# Designing a minibinder against a DUF192 domain-containing protein

The target was a DUF192 domain-containing protein from Comamonadaceae.

Target sequence: MNLPRLILTLAESRIEALVARSEEDREQGLMECRSLGPDEGMLFVQDEAKEACFWMKDTPLDLSVAFIDEQGRILNVEDMEADSLESKCAAGPARYVLEMRLGWFGEHGIRAGDTIEGLPPLEGVTPPASPAAAA

Starting binder sequence: SIRDKLIQTFEHELKFLKQDMEDNPLDEELRAELQEQYDELEELAEYFRNNPELTDAEMTRMAEEAFDKFPPHFQHV

Modelled complex:
Amino acid sequence: MNLPRLILTLAESRIEALVARSEEDREQGLMECRSLGPDEGMLFVQDEAKEACFWMKDTPLDLSVAFIDEQGRILNVEDMEADSLESKCAAGPARYVLEMRLGWFGEHGIRAGDTIEGLPPLEGVTPPASPAAAA
Amino acid sequence: SIRDKLIQTFEHELKFLKQDMEDNPLDEELRAELQEQYDELEELAEYFRNNPELTDAEMTRMAEEAFDKFPPHFQHV
């Protein structure tokens, strides 16, 4: 029932992130994670690269959020207050969104333009010409 | 401030609503629904701008009510 975990590398820092890919997993991830350890995060893999906006309604944690393009480059980092109705949006087409505890990126010297390694591959682009191996 | 943060949030949603209308030029029913949401939210933003006596609690309650009626395009963390 747990989401997959990945090790991501940002400059010289390593984190362990829960990975939410499907719409269902993205929704369940919020329900299953009530706290984050100091180097734990959640990585959202979006269906498409877009200027998505996120908010903290009904979320009792203070978080920092990095919006990340298809190449793994951080577009912008935003701080988000617990339970706030304030929205924060990607500065460009983001394919991934990484959430860490408030202040994590700044404390580790990570900012827009930096690259994240270890990101999972993008899904949903595979042609349907697969052989009938599943039969 | 709470006022400025909420107005910016309304503006974020207004952009999504406008984009949806532009992306669906032939769907008259959807466009009418989007226009209704757009008009109400734009009016609320203007109300916040023009009424400095509104308290943070009042503005938060009004924003919650508006987003309960017309859920925004925002994703939850």

Nothing was measured in the laboratory: all structures and effects on binding are computed predictions.

## 1. Thr9→Ser/His76→Arg

Thr9→Ser/His76→Arg was expected to enhance affinity and became the working design. In the binder's first helix, Ser9 kept threonine's hydrogen bonds to target Ser87 and added one to the Leu85 backbone. In the binder's C-terminal loop, His76 had rested against target Trp55 and Lys57; Arg76 instead lay against Met31 and formed a salt bridge with Asp58, despite the like charge of nearby Lys57. Either mutation could have supplied the gain.

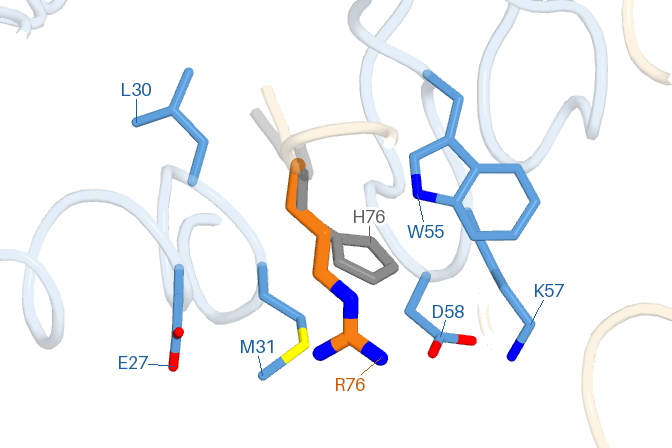
His76→Arg near target Met31, Trp55, Lys57 and Asp58, with the old side chain gray, the new one orange and target residues blue. These views use one predicted model apiece and draw its polar contacts as dashes; only those that persist from model to model count as bonds in the text.

## 2. Phe74→Tyr

The predicted effect of Phe74→Tyr was negative. Both rings at this binder loop position contacted target Cys53, Trp55 and Ser87, but the variant lost the Arg76 salt bridge and Ser9's bond to the Ser87 backbone. The added hydroxyl may have displaced the binder, and a new salt bridge from binder Asp68 to target Lys57 did not compensate.

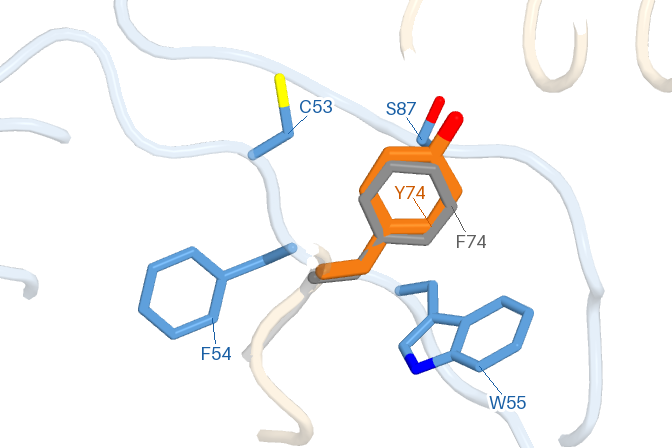
Phe74→Tyr beside target Cys53, Phe54, Trp55 and Ser87.

## 3. His12→Leu/Phe74→Thr

His12→Leu/Phe74→Thr underperformed in silico. Leu12, in the first helix, preserved contact with target Cys53 and Cys89 but could not make histidine's hydrogen bond to Ser87. Thr74 bonded to that serine and touched Cys53, Phe54 and Trp55, while binder Ser9 lost a bond to Ser87. The disturbed polar network or the missing phenyl ring may have been responsible.

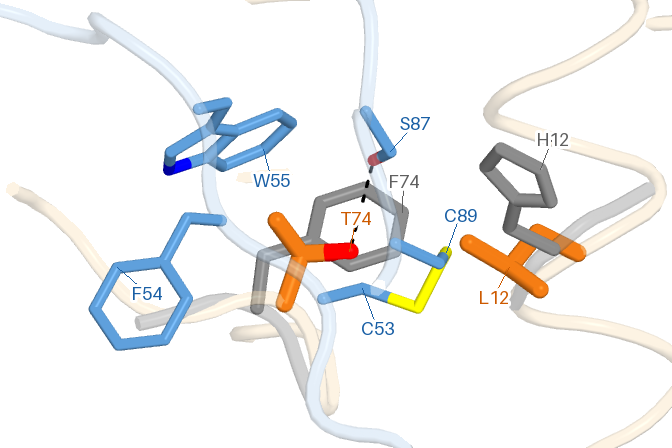
His12→Leu/Phe74→Thr with target Cys53, Phe54, Trp55, Ser87 and Cys89.

## 4. Phe67→Trp

Phe67→Trp, in the binder's third helix, was predicted to weaken binding. Both side chains lay against target Trp55, so the larger ring found no new partner. The contacts did not explain the decline.

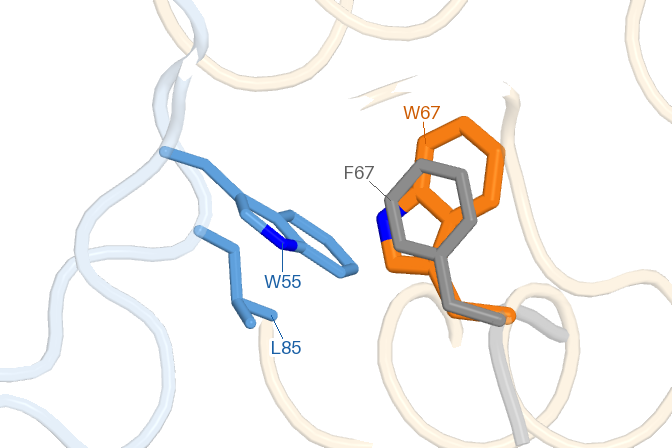
Phe67→Trp near target Trp55 and Leu85.

## 5. Phe74→Ile

Phe74→Ile left predicted affinity essentially unchanged and was not adopted. Isoleucine retained the contacts with target Cys53, Trp55 and Ser87 and added Phe54, suggesting that a branched hydrocarbon could replace the ring. Elsewhere, the Asp68 salt bridge appeared, while binder Arg76 left target Met31 and binder Lys5 lost a salt bridge to target Glu81.

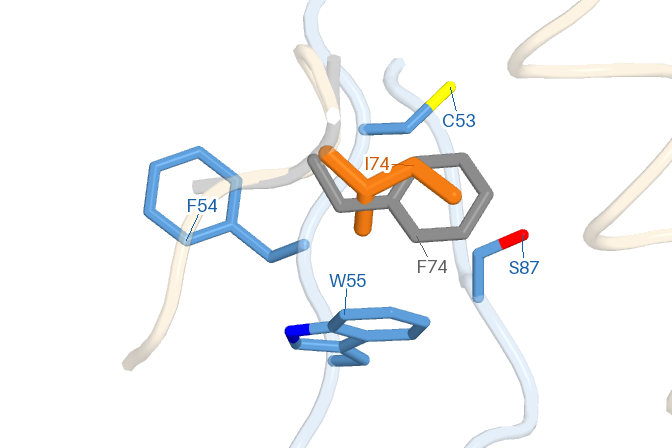
Phe74→Ile beside target Cys53, Phe54, Trp55 and Ser87.

## 6. Phe74→Trp

Phe74→Trp was expected to reduce affinity. The indole met the same three target residues as phenylalanine, but binder Leu6 lost its contact with target Leu85, Ser9 its bond to that residue's backbone, and Arg76 its salt bridge. As with tyrosine, a larger side chain seemed to unsettle contacts elsewhere.

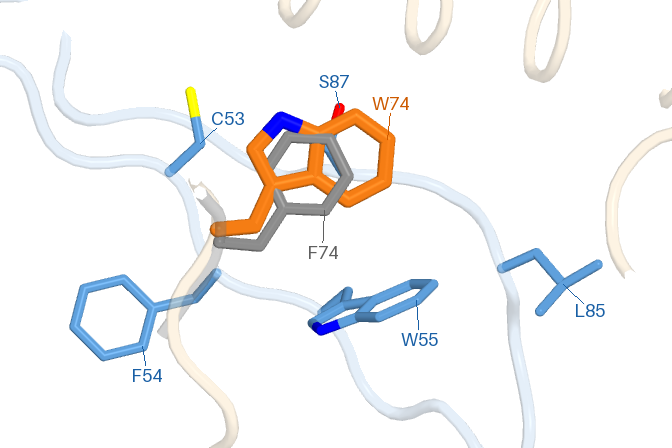
Phe74→Trp with target Cys53, Phe54, Trp55, Leu85 and Ser87.

## 7. Glu64→Val/Arg76→Trp

In silico, Glu64→Val/Arg76→Trp underperformed the working design. Glu64, in the third helix, had lain against target Leu85, which the shorter valine only grazed. Trp76 contacted target Trp55 and bonded to the Lys57 backbone, but gave up Met31 and, being uncharged, the salt bridge with Asp58. Either loss could have mattered.

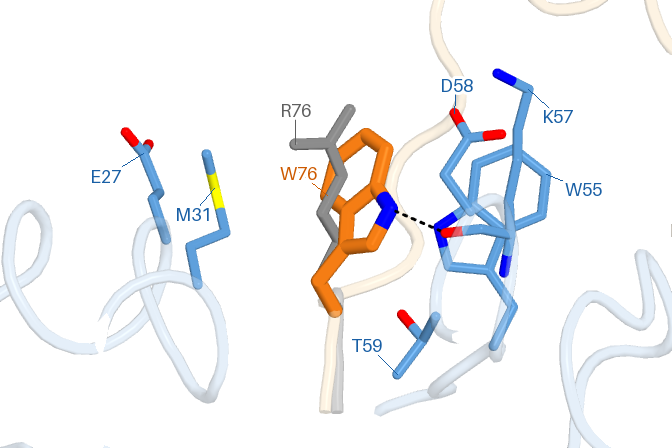
Arg76→Trp near target Met31, Trp55, Lys57 and Asp58.

## 8. Gln8→Ala/Phe16→Ile

For Gln8→Ala/Phe16→Ile, both in the first helix, the predicted effect was negative. Gln8 had only brushed target Glu86 and Ser87, and alanine still brushed the latter. Phe16 had rested against target Cys53, which isoleucine scarcely reached. That lost packing was the likelier cause, although neither mutation was tried alone.

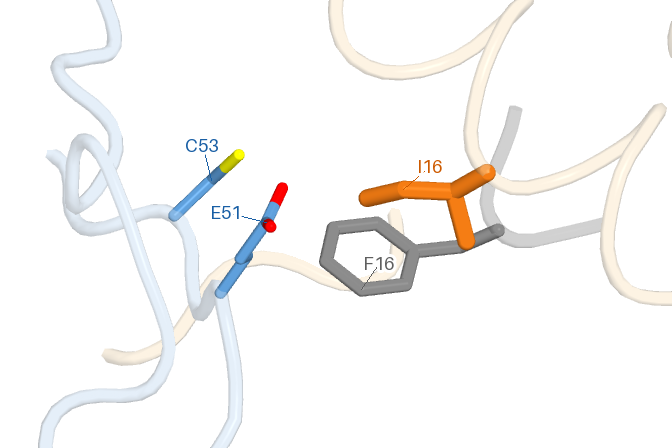
Phe16→Ile near target Glu51 and Cys53.

## 9. Glu64→Val/Phe74→Met

Glu64→Val/Phe74→Met was predicted to weaken binding sharply. Val64 again made little contact with target Leu85, whereas Met74 kept all three of phenylalanine's partners. Flexible methionine may have filled the site less firmly than a ring, but the contacts did not account for so large a decline.

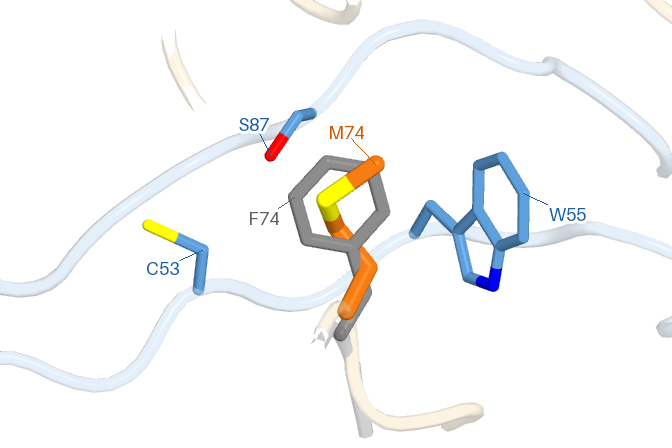
Phe74→Met beside target Cys53, Trp55 and Ser87.

## 10. Glu64→Pro/Pro72→His

Glu64→Pro/Pro72→His underperformed by a wide margin in silico. Glu64 had contacted target Leu85, and Pro72, in the binder's loop, had contacted Trp55. The variant could not be placed reliably on the target, so its contacts were unknown. Introducing proline may have distorted the helix, while removing one may have loosened the loop.

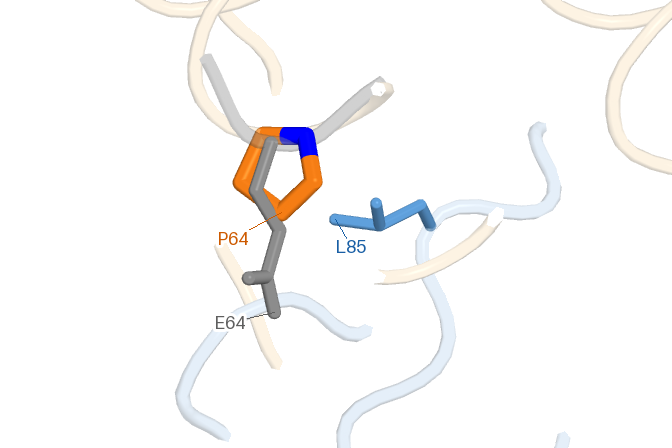
Glu64→Pro near target Leu85, with the variant laid onto the earlier design's pose.

## 11. Ser9→Ala/Glu64→Asp

A large reduction in affinity was expected from Ser9→Ala/Glu64→Asp. Without a hydroxyl, Ala9 lost the hydrogen bonds to target Leu85 and Ser87. Asp64 left Leu85 and joined binder Asp68 in pairing with target Lys57. Both mutations thus loosened contact around Leu85, which the new salt bridges apparently could not offset.

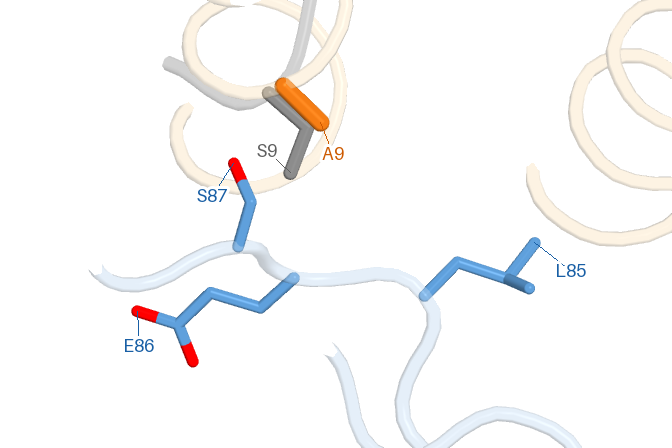
Ser9→Ala beside target Leu85, Glu86 and Ser87.

## 12. Val77→Gly

Val77→Gly outperformed the working design in silico and replaced it. The binder's terminal valine had contacted target Phe54, Trp55, Met56, Leu63 and Glu99. Glycine surrendered that packing but kept the backbone hydrogen bonds to Leu30 and Trp55 and added one to Thr59. Binder Arg76 gained a bond to the target's Lys57 backbone, and Asp68 a salt bridge to the same lysine. Removing the side chain probably let the tail settle into a better hydrogen-bonding position.

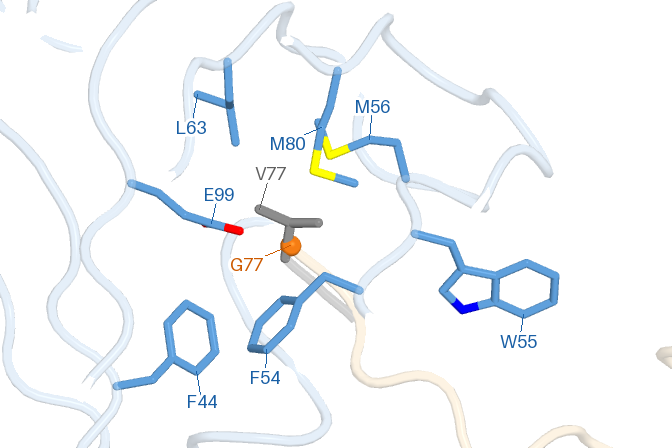
Val77→Gly among target Phe44, Phe54, Trp55, Met56, Leu63 and Glu99.

## 13. Phe74→Ile

With Gly77 in place, the predicted effect of Phe74→Ile was again neutral, and Phe74 was retained. Isoleucine once more added target Phe54 to the existing contacts, and binder Arg76 now leaned against target Lys57. These extra contacts brought no evident advantage.

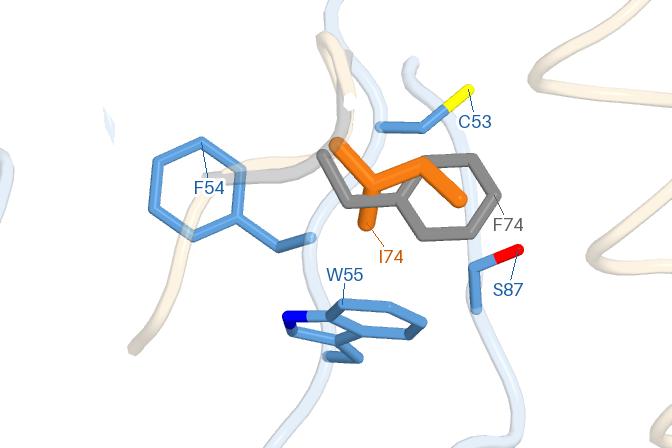
Phe74→Ile with target Cys53, Phe54, Trp55 and Ser87.

## 14. Phe74→Trp/Gln75→Gly

Phe74→Trp/Gln75→Gly was predicted to weaken binding. Gly75 kept the backbone hydrogen bonds to target Cys53 and Trp55 but lost glutamine's bond to Gln46 and its contact with Phe54. Trp74 reached Phe54, yet binder Leu6 and Ser9 lost the same Leu85 contacts as with tryptophan alone, and Lys5 lost its salt bridge to target Glu86. Both mutations may have contributed.

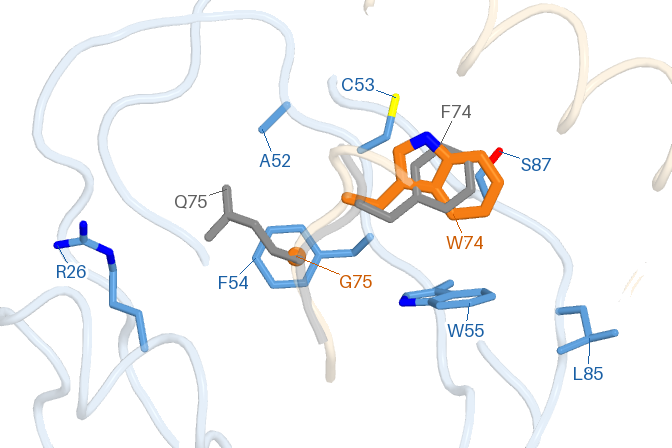
Phe74→Trp/Gln75→Gly with target Cys53, Phe54, Trp55, Leu85 and Ser87.

## 15. His73→Tyr/Gly77→Arg

The predicted effect of His73→Tyr/Gly77→Arg was strongly negative. His73, in the binder's loop, had only grazed target Cys53, and tyrosine found no stable partner. Arg77 touched target Phe54, bonded to the Trp55 backbone and formed a salt bridge with Glu99. However, glycine's bonds to Leu30 and Thr59 disappeared, as did Arg76's bond to Lys57. A long side chain plausibly pushed the tail out of position.

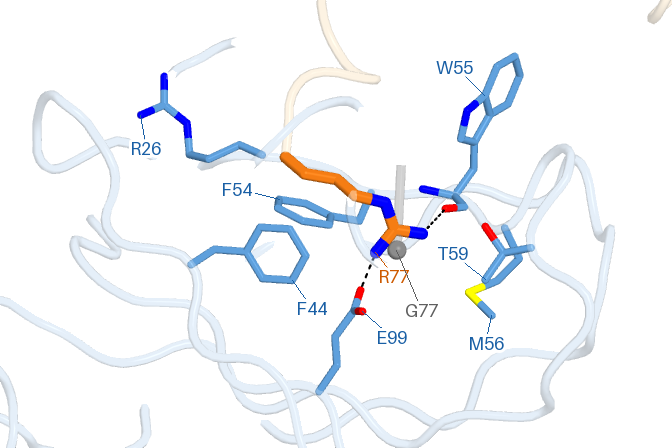
Gly77→Arg near target Phe54, Trp55, Thr59 and Glu99, with the old binder laid onto the new pose.

## 16. Ser9→Tyr/Gln75→Met

Ser9→Tyr/Gln75→Met was expected to reduce affinity greatly. Ser9 had hydrogen-bonded to target Leu85 and Ser87, and the Gln75 side chain to Gln46. No dependable binding geometry emerged for the variant. Tyrosine may have been too bulky for serine's place, and methionine lacked glutamine's amide, but their effects could not be separated.

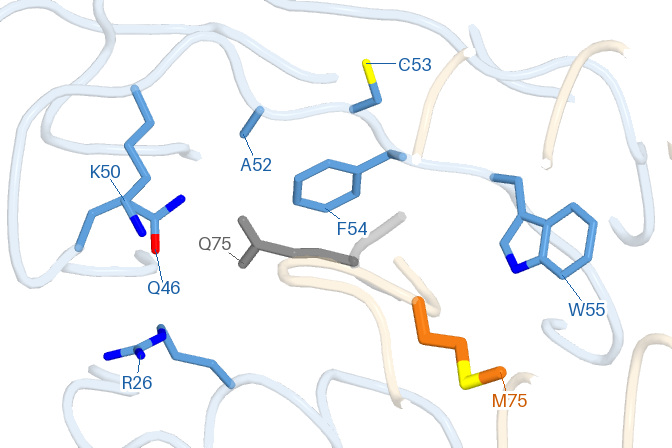
Gln75→Met near target Gln46, Cys53, Phe54 and Trp55.

## The final design and what the target favors

The best design was variant 12, carrying Thr9→Ser/His76→Arg/Val77→Gly. It far outperformed the starting binder in silico, and its interface was modelled with confidence.

Final binder sequence: SIRDKLIQSFEHELKFLKQDMEDNPLDEELRAELQEQYDELEELAEYFRNNPELTDAEMTRMAEEAFDKFPPHFQRG

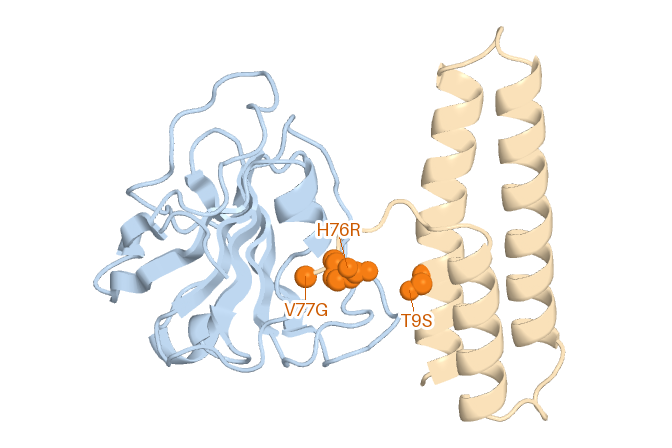
The final complex, with the target pale blue, the binder pale orange and side chains that differ from the start as orange spheres.

The predictions favored a binder tail that hydrogen-bonded to the target's backbone, through Gln75 to Cys53 and Trp55 and through Gly77 to Leu30 and Trp55. Position 77 did best without a side chain. Position 74 suited phenylalanine or isoleucine against target Cys53, Trp55 and Ser87, and disfavored the larger tyrosine and tryptophan. Phenylalanine also beat tryptophan at position 67, beside target Trp55.

Evidence from paired mutations was less certain. It favored Gln75 for its bond to target Gln46, Arg76 for its charge opposite Asp58, a small hydroxyl side chain at position 9 facing Leu85 and Ser87, and His12 as a further partner for Ser87. It also supported keeping Phe16 against target Cys53, Pro72 against Trp55 and Glu64 against Leu85.

The predictions argued against adding bulk at these close contacts, putting proline in the third helix, or trading the hydrogen bonds of positions 9 and 77 for new salt bridges.